# Side-chain swaps at an antibody interface with CopZ

The target was the copper chaperone CopZ from Actinomycetes: MNTATYKVTGMTCNGCANKVKNLLSELDGVDAVEVDLAAGRATLRASRGIDEARVVETLEEAGYEAARA

The starting design was an antibody Fv, with VH and VL each numbered sequentially: VH: QVQLVESGGGVVRPGRSLRLSCAASGFTIIDFSMNWVRQAPGKGLEWVAYILAKTNYVYYRDSVKGRFTISRDDSKNTLYLQMNSLRTEDTAVYYCARRIKLRPGVPLTPEDAEVWGLGTTVTVSS VL: DIVMTQSPLSLSVTPGEPASISCRSSQSVVLGGFLPLLDWYLQKPGHSPQLLIYLASNRDSGVPDRFSGSGSGTEYTLKISRVEAEDVGVYYCMQARHSPRTFGQGTKLEIK

The two are predicted to dock like this:
Amino acid sequence: MNTATYKVTGMTCNGCANKVKNLLSELDGVDAVEVDLAAGRATLRASRGIDEARVVETLEEAGYEAARA
Amino acid sequence: QVQLVESGGGVVRPGRSLRLSCAASGFTIIDFSMNWVRQAPGKGLEWVAYILAKTNYVYYRDSVKGRFTISRDDSKNTLYLQMNSLRTEDTAVYYCARRIKLRPGVPLTPEDAEVWGLGTTVTVSS
Amino acid sequence: DIVMTQSPLSLSVTPGEPASISCRSSQSVVLGGFLPLLDWYLQKPGHSPQLLIYLASNRDSGVPDRFSGSGSGTEYTLKISRVEAEDVGVYYCMQARHSPRTFGQGTKLEIK
């Protein structure tokens, strides 16, 4: 099981954190998503590895920037 | 002001190569996701390739995978499409386009709006 | 590939009258249960395409408020409240939820 943390720019409230969690939870193979609003970070746990391109693209379509932490 | 100018189109025989360029001005090309979209004569729009902002992650339509390569040169602020093994069905006007950039909680401005070039024509015929 | 089906494929509108164009996708284009990755484009005669509507309902910068978008899931609509001569051209929907991105076949709007 792979784990990765991303710095996510643009999360300003709990509503944004929930949206980011919902978007990332829909990605193939993702088992869990934890979002730390205060730190501006999202941590993904995935059973089949993490498709970083898909993570970045998904957040971009919602207006957030992401980079591997 | 933001502008995209394509070049490099022409008439070539099947199996040959062309390199399209898209020169960007008024913005930094690496900050935006960029597209190539084509339109065959008298036909609709067809997405070709996409490169994600601030990354080298790329996507292609299946019919061009292995033949076409999207890239950018940040020092020249230019997007490229290398087209190898061209086929008659690749005949089209090729547009480059800057994808809209969204910012949460911020009204959209022309600085972040989607922008298209004027296109460059590729004709593949024997 | 996701098929985007537009209806009608052609329409003739008297200036000042409303117009409506529908777009149906072969699968849902909603991401995360709330984000419809559906855009609308206009290509005026002799011009490059231009983005009108992103995320189903938001106007791109500089797009007049007579253009509006709505819909969810697999069904989306572009409305023009009062058609003007400058609105002639071909309208395309495009989905970005599934790879590859795909356009509808286009709807030609003409002035009657």
């Amino acid at each position: 099981m792979n784990t990765a943390t991303y710095k996510v720019t643009g999360m300003t409230c709990n509503g944004c954190a929930n949206k980011v969690k919902n978007l990332l939870s829909e990605l193939d193979g993702v088992d869990a998503v934890e979002v730390d609003l205060a730190a501006g970070r999202a941590t993904l746990r995935a059973s089949r590895g993490i498709d970083e391109a898909r993570v970045v693209e998904t957040l971009e379509e919602a207006g957030y920037e992401a980079a591997r932490a | 002001q933001v502008q995209l100018v394509e070049s490099g189109g022409g008439v070539v025989r099947p199996g040959r190569s062309l390199r399209l360029s898209c020169a960007a001005s008024g913005f930094t090309i690496i900050d935006f996701s960029m597209n190539w979209v084509r339109q065959a004569p008298g036909k609709g729009l067809e997405w070709v390739a996409y490169i994600l902002a601030k990354t080298n992650y790329v996507y292609y339509r299946d019919s061009v995978k292995g033949r076409f390569t999207i890239s950018r040169d940040d020092s020249k602020n230019t997007l490229y499409l290398q087209m190898n093994s061209l086929r008659t069905e690749d005949t089209a006007v090729y547009y480059c386009a800057r994808r809209i950039k969204l910012r949460p909680g911020v009204p959209l401005t022309p600085e972040d709006a989607e922008v298209w070039g004027l296109g460059t024509t590729v004709t593949v015929s024997s | 590939d996701i098929v985007m089906t537009q209806s009608p494929l052609s329409l003739s509108v008297t200036p000042g009258e409303p117009a409506s164009i529908s777009c149906r996708s072969s699968q849902s284009v909603v991401l995360g249960g709330f984000l419809p990755l559906l855009d609308w484009y206009l290509q005026k005669p002799g011009h490059s395409p231009q983005l009108l509507i992103y995320l189903a309902s938001n106007r791109d910068s500089g797009v007049p408020d007579r253009f509006s978008g709505s819909g969810s899931g697999t069904e989306y609509t572009l409305k023009i409240s009062r058609v003007e001569a400058e609105d002639v051209g071909v309208y395309y929907c495009m989905q970005a939820r599934h790879s590859p991105r795909t356009f509808g076949q286009g709807t030609k709007l003409e002035i009657k």

All structures and binding outcomes described here were computed, and none has been measured.

## CDR-L1 and CDR-H2 against the target's helices

The first step was VL L31I, and the variant's predicted affinity rose above that of the starting design. In CDR-L1, Leu31 had rested against the target's Leu23 and Thr58, whereas isoleucine kept only the contact with Leu23. Its branch sits nearer the backbone and may have suited the loop's shape, but the contacts alone did not explain the gain. This variant became the working design.

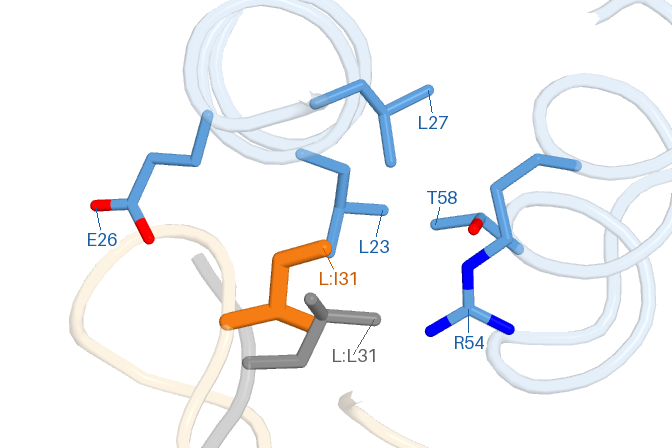
VL L31I near target Leu23, Glu26 and Thr58, with the old side chain in gray, the new one in orange and target residues in blue. Each close-up shows one of several predicted models, with close polar atoms joined by dashes; some don't hold up in repeat predictions, and the text doesn't count them.

The expected effect of VH Y57R on affinity was strongly detrimental. Tyr57 in CDR-H2 had hydrogen-bonded to target Glu52 and lain against Glu52, Ala53 and Val56. Arginine retained only the contact with target Ala53. A positive charge might seem a natural partner for a glutamate, but no salt bridge formed, and the flexible chain apparently could not replace the ring's broad surface. Tyrosine stayed.

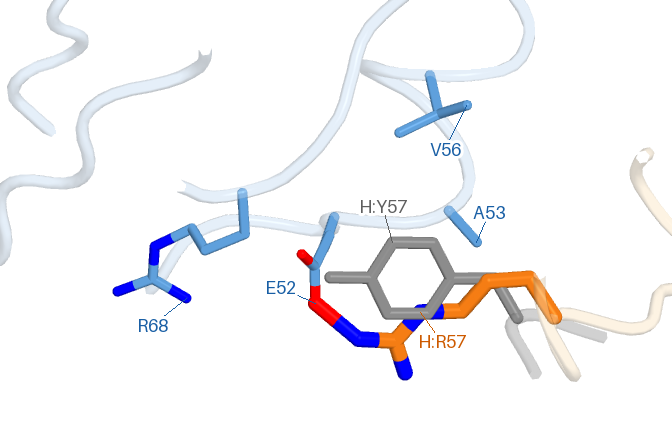
VH Y57R with target Glu52, Ala53, Val56 and Arg68.

## CDR-H3 and CDR-L3 around target Glu61 and Gly63

With VH L102P, the modelled interaction was essentially undisturbed. Leu102 in CDR-H3 had leaned on target Gly63, while proline only grazed Glu60, Glu61 and Gly63. The leucine's contact therefore seemed to contribute little. The swap was not carried forward.

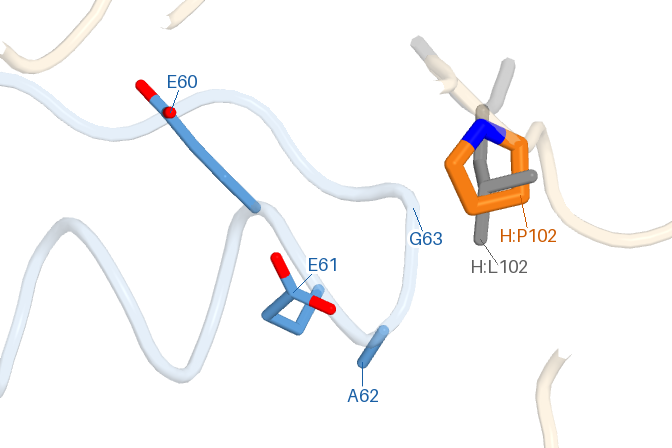
VH L102P beside the target stretch from Glu60 to Gly63.

The VL A96L change was predicted to help binding. Ala96 in CDR-L3 had made a hydrogen bond through its backbone to target Arg54. With leucine that bond was absent, but the longer side chain reached target Glu61. Glutamate has nonpolar carbons beneath its charged tip, and covering them may have supplied the benefit. Leu96 joined the working design.

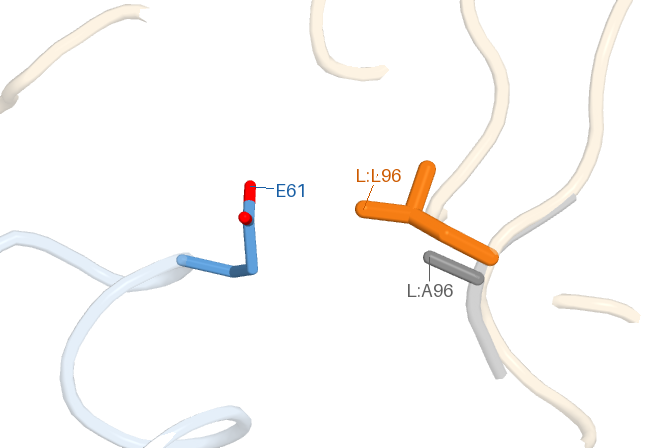
VL A96L next to target Glu61.

Once edited by VH P104V, the binder was expected to hold the target more strongly. Pro104 in CDR-H3 had sat against the target's loop residues Gly63 and Tyr64. Valine preserved both contacts and added a backbone-to-backbone hydrogen bond with Gly63. Proline lacks an amide hydrogen and restricts the backbone, so replacing it plausibly allowed this pairing. Elsewhere, VL Leu96 recovered the backbone bond to target Arg54, and VL Arg97 gained a hydrogen bond to the backbone of target Glu26. The swap was kept.

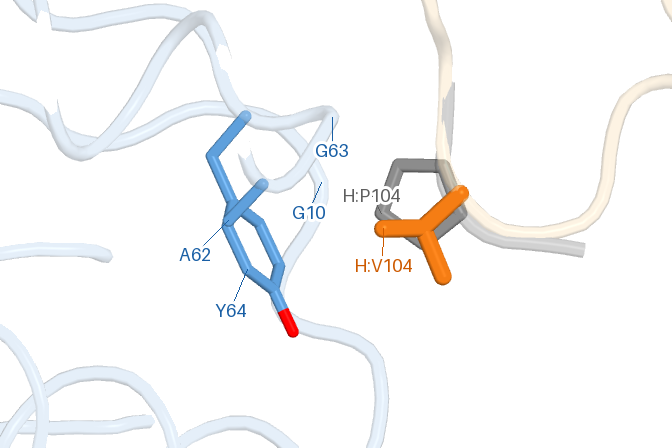
VH P104V with target Gly10, Ala62, Gly63 and Tyr64.

The VH D112G variant's computed affinity stayed about level with that of the working design. Neither aspartate nor glycine at this CDR-H3 position made a lasting contact with CopZ. Removing a negative charge can help against an acidic surface, but this one was probably too distant to matter. Asp112 remained.

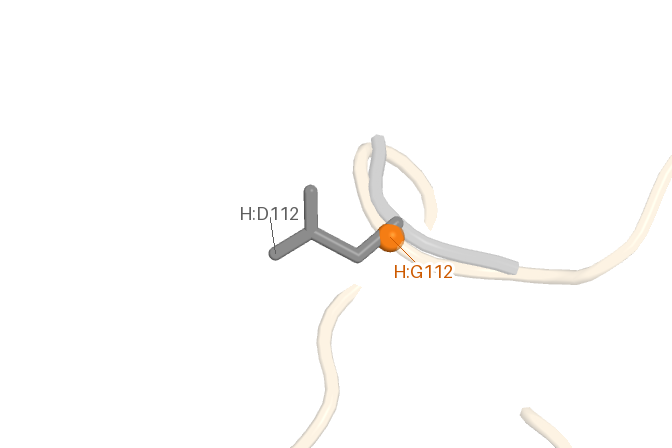
VH D112G, with no target residue near enough to be drawn.

## CDR-L3 and CDR-H2 near target Arg54 and Glu60

No real effect on affinity was expected from VL R97Y. Arg97 in CDR-L3 had bonded to the backbone of target Glu26, but it also held a positive charge close to target Arg54. Tyrosine removed both features while keeping the bond from its own backbone to Arg54. VH Tyr57 also lost touch with target Val56, and VL Leu96 lost its bond to Arg54. Relief from repulsion may have offset these losses. The working design kept arginine.

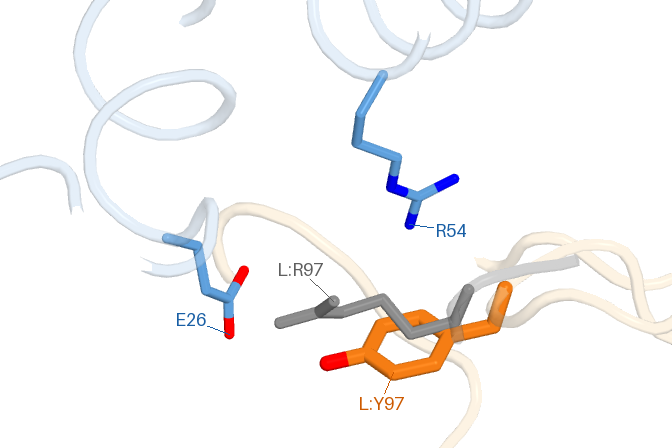
VL R97Y with target Glu26 and Arg54.

The next step, VH A53L, left the predicted strength of the interaction much as it was. The binder's Ala53, in CDR-H2, had only brushed target Glu60, and leucine made fuller contact with it. That extra surface was apparently worth little, and the swap was set aside.

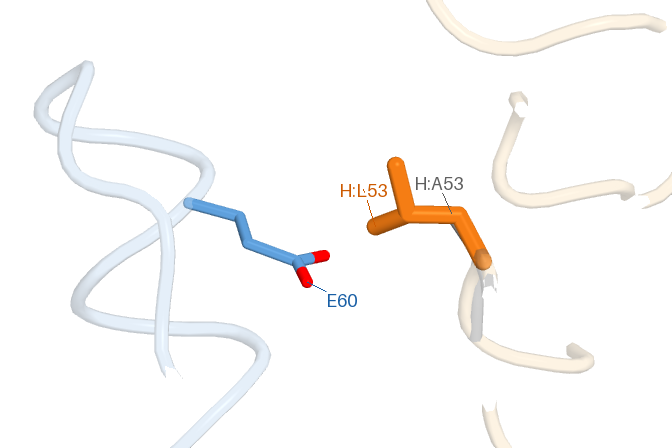
VH A53L beside target Glu60.

The VH A53M change was neutral for modelled binding. Methionine stretched farther than alanine or leucine, touching both Glu60 and Glu65 on the target. Together, the two swaps suggested that nonpolar bulk gains little beside these glutamates, perhaps because any added packing is balanced by shielding their charges from water. Alanine was retained.

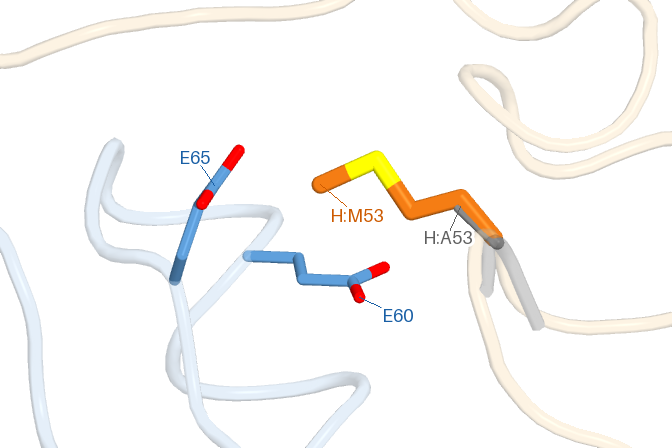
VH A53M with target Glu60 and Glu65.

Carrying VL H98N, the binder was predicted to bind about as strongly as before. Histidine and asparagine at this CDR-L3 position each only skimmed target Arg54. VH Tyr59 no longer lay against target Glu57, and the hydrogen bonds from VL Leu96 to target Arg54 and from VL Arg97 to target Glu26 disappeared. Those contacts could apparently lapse at little cost. His98 stayed.

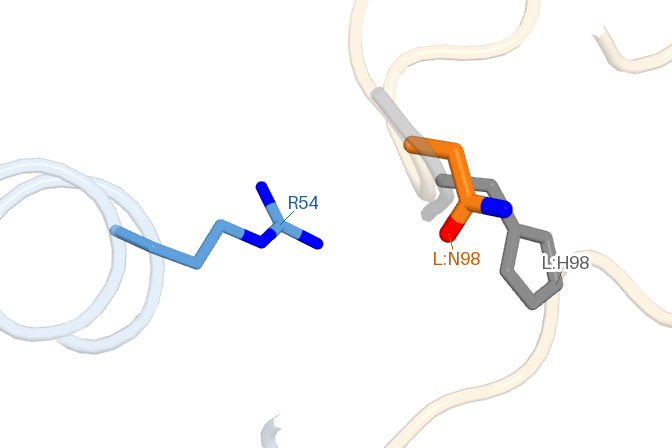
VL H98N near target Arg54.

## CDR-L1 at target Glu26 and CDR-H3 at the target's loops

The VL G32F variant's predicted affinity sank far below that of the working design. Gly32 in CDR-L1 had bonded through its backbone to target Glu26. Phenylalanine kept that bond and added contacts with target Asn22 and Glu26. VL Leu96 and Arg97 lost the same hydrogen bonds as in the previous step, so those losses alone hardly explained the drop. Glycine permits backbone shapes that other residues find costly, and the loop may have needed that freedom or lacked room for a ring. Glycine was kept.

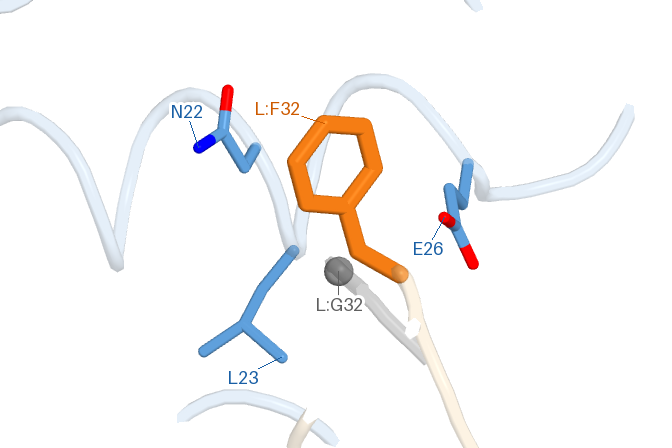
VL G32F with target Asn22, Leu23 and Glu26.

For VH L102N, the computed effect on affinity was negligible. In the current working design, Leu102 made only glancing contact with target Glu60, Glu61 and Gly63. Asparagine settled against Gly63 and hydrogen-bonded to the backbone of Glu61. A polar group gives up bonds to water when it binds, which may have cancelled the gain. As with proline, this CDR-H3 position appeared tolerant, and leucine remained.

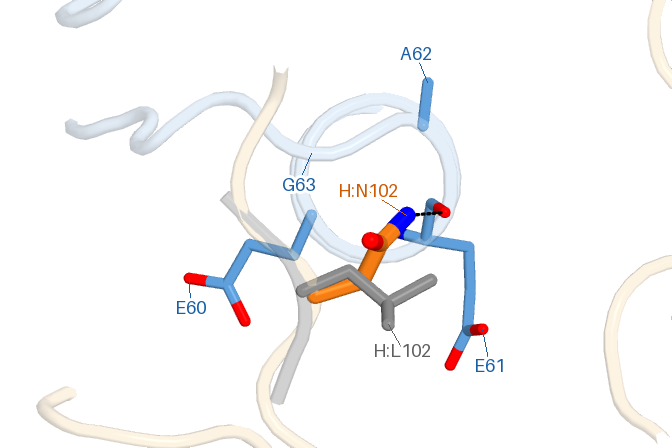
VH L102N alongside target Glu60, Glu61, Ala62 and Gly63.

After VH V104T, the modelled interaction was neither reinforced nor undermined. Threonine, similar in shape to valine, preserved the backbone bond with target Gly63 and the contacts with Gly63 and Tyr64. It also hydrogen-bonded to the backbone of target Gly10. Meanwhile, VH Tyr50 gained a hydrogen bond to target Glu57 as VH Tyr59 let go of that residue. What valine and threonine shared seemed to matter more than the extra hydroxyl. The working design kept Val104.

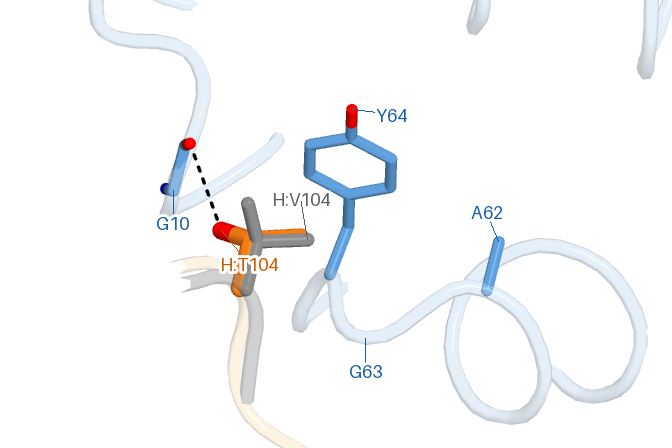
VH V104T with target Gly10, Ala62, Gly63 and Tyr64.

## The margins of CDR-H2 and CDR-L1

The VH T55G change was predicted to be neutral for binding. Neither residue at this CDR-H2 position touched the target consistently. The hydrogen bond to target Glu57 again passed to VH Tyr50 from VH Tyr59, which also lost its packing there, and VL Arg101 lost its salt bridge to target Glu61. These shifts apparently added up to little, and Thr55 stayed.

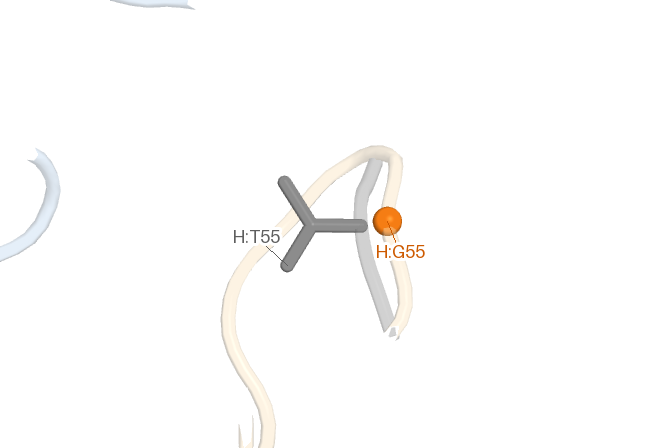
VH T55G, with no target residue close enough to appear.

Edited by VL L37D, the binder was expected to bind less strongly. Leu37 in CDR-L1 had lightly touched target Arg54 and Glu61. Aspartate pressed against Glu61, bringing like charges together. VL Leu96 lost both its contact with Glu61 and its bond to Arg54, and VL Arg97 lost its bond to target Glu26. Repulsion was the likeliest cause, perhaps compounded by the disturbed packing of Leu96. The swap was dropped.

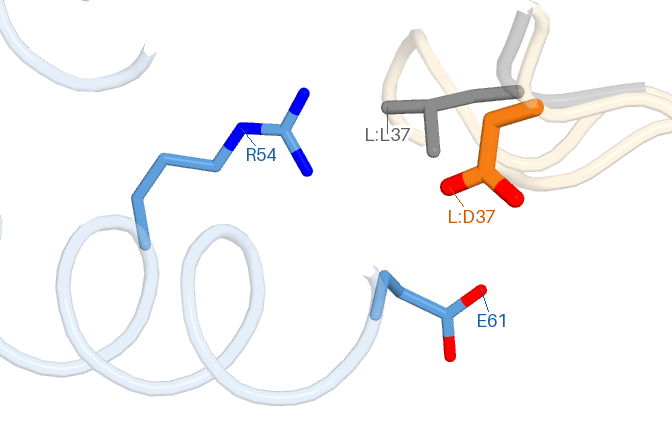
VL L37D with target Arg54 and Glu61.

## The interface as a whole

The best design combined VL L31I/A96L with VH P104V. It was predicted to bind far better than the starting design, and its interface was modelled with confidence.

Its sequence was: VH: QVQLVESGGGVVRPGRSLRLSCAASGFTIIDFSMNWVRQAPGKGLEWVAYILAKTNYVYYRDSVKGRFTISRDDSKNTLYLQMNSLRTEDTAVYYCARRIKLRVGVPLTPEDAEVWGLGTTVTVSS VL: DIVMTQSPLSLSVTPGEPASISCRSSQSVVIGGFLPLLDWYLQKPGHSPQLLIYLASNRDSGVPDRFSGSGSGTEYTLKISRVEAEDVGVYYCMQLRHSPRTFGQGTKLEIK

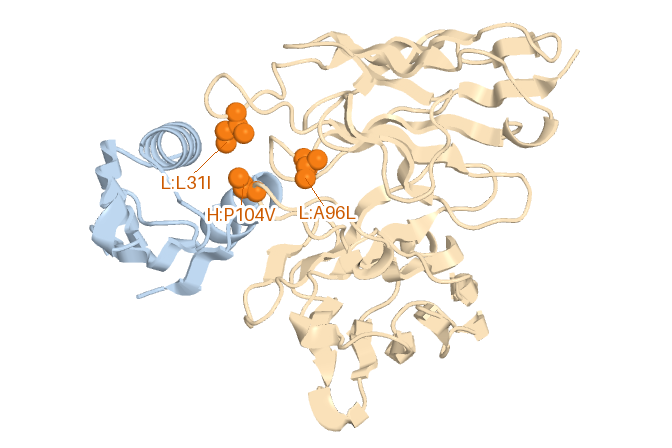
The whole final complex, with CopZ in pale blue, the binder in pale orange and the side chains changed by VL L31I/A96L and VH P104V as orange spheres.

The predictions favored a binder that met the target's acidic residues with hydroxyls and positive charges. VH Tyr57, Tyr59 and Ser33 hydrogen-bonded to target Glu52, Glu57 and Glu60, respectively. Salt bridges joined VH Lys54 to target Glu65, VH Arg99 to Glu61, and VL Arg101 to Glu57 and Glu61. The nonpolar VL Ile31, Phe34 and Leu35 gathered around target Leu23. Of these positions, only VH 57 and VL 31 were varied, so the importance of the others rested on modelled contacts alone.

Among the side chains tried, the predictions preferred tyrosine at VH 57, isoleucine at VL 31, glycine at VL 32 and leucine at VL 96. At VH 104 they favored a small branched residue, valine or threonine, whose backbone could pair with target Gly63. They gave no clear reward for added contacts at VH 53 or VH 102. The things to avoid, by these predictions, were arginine in place of the VH 57 ring, a bulky ring at VL 32, and a negative charge at VL 37 beside target Glu61.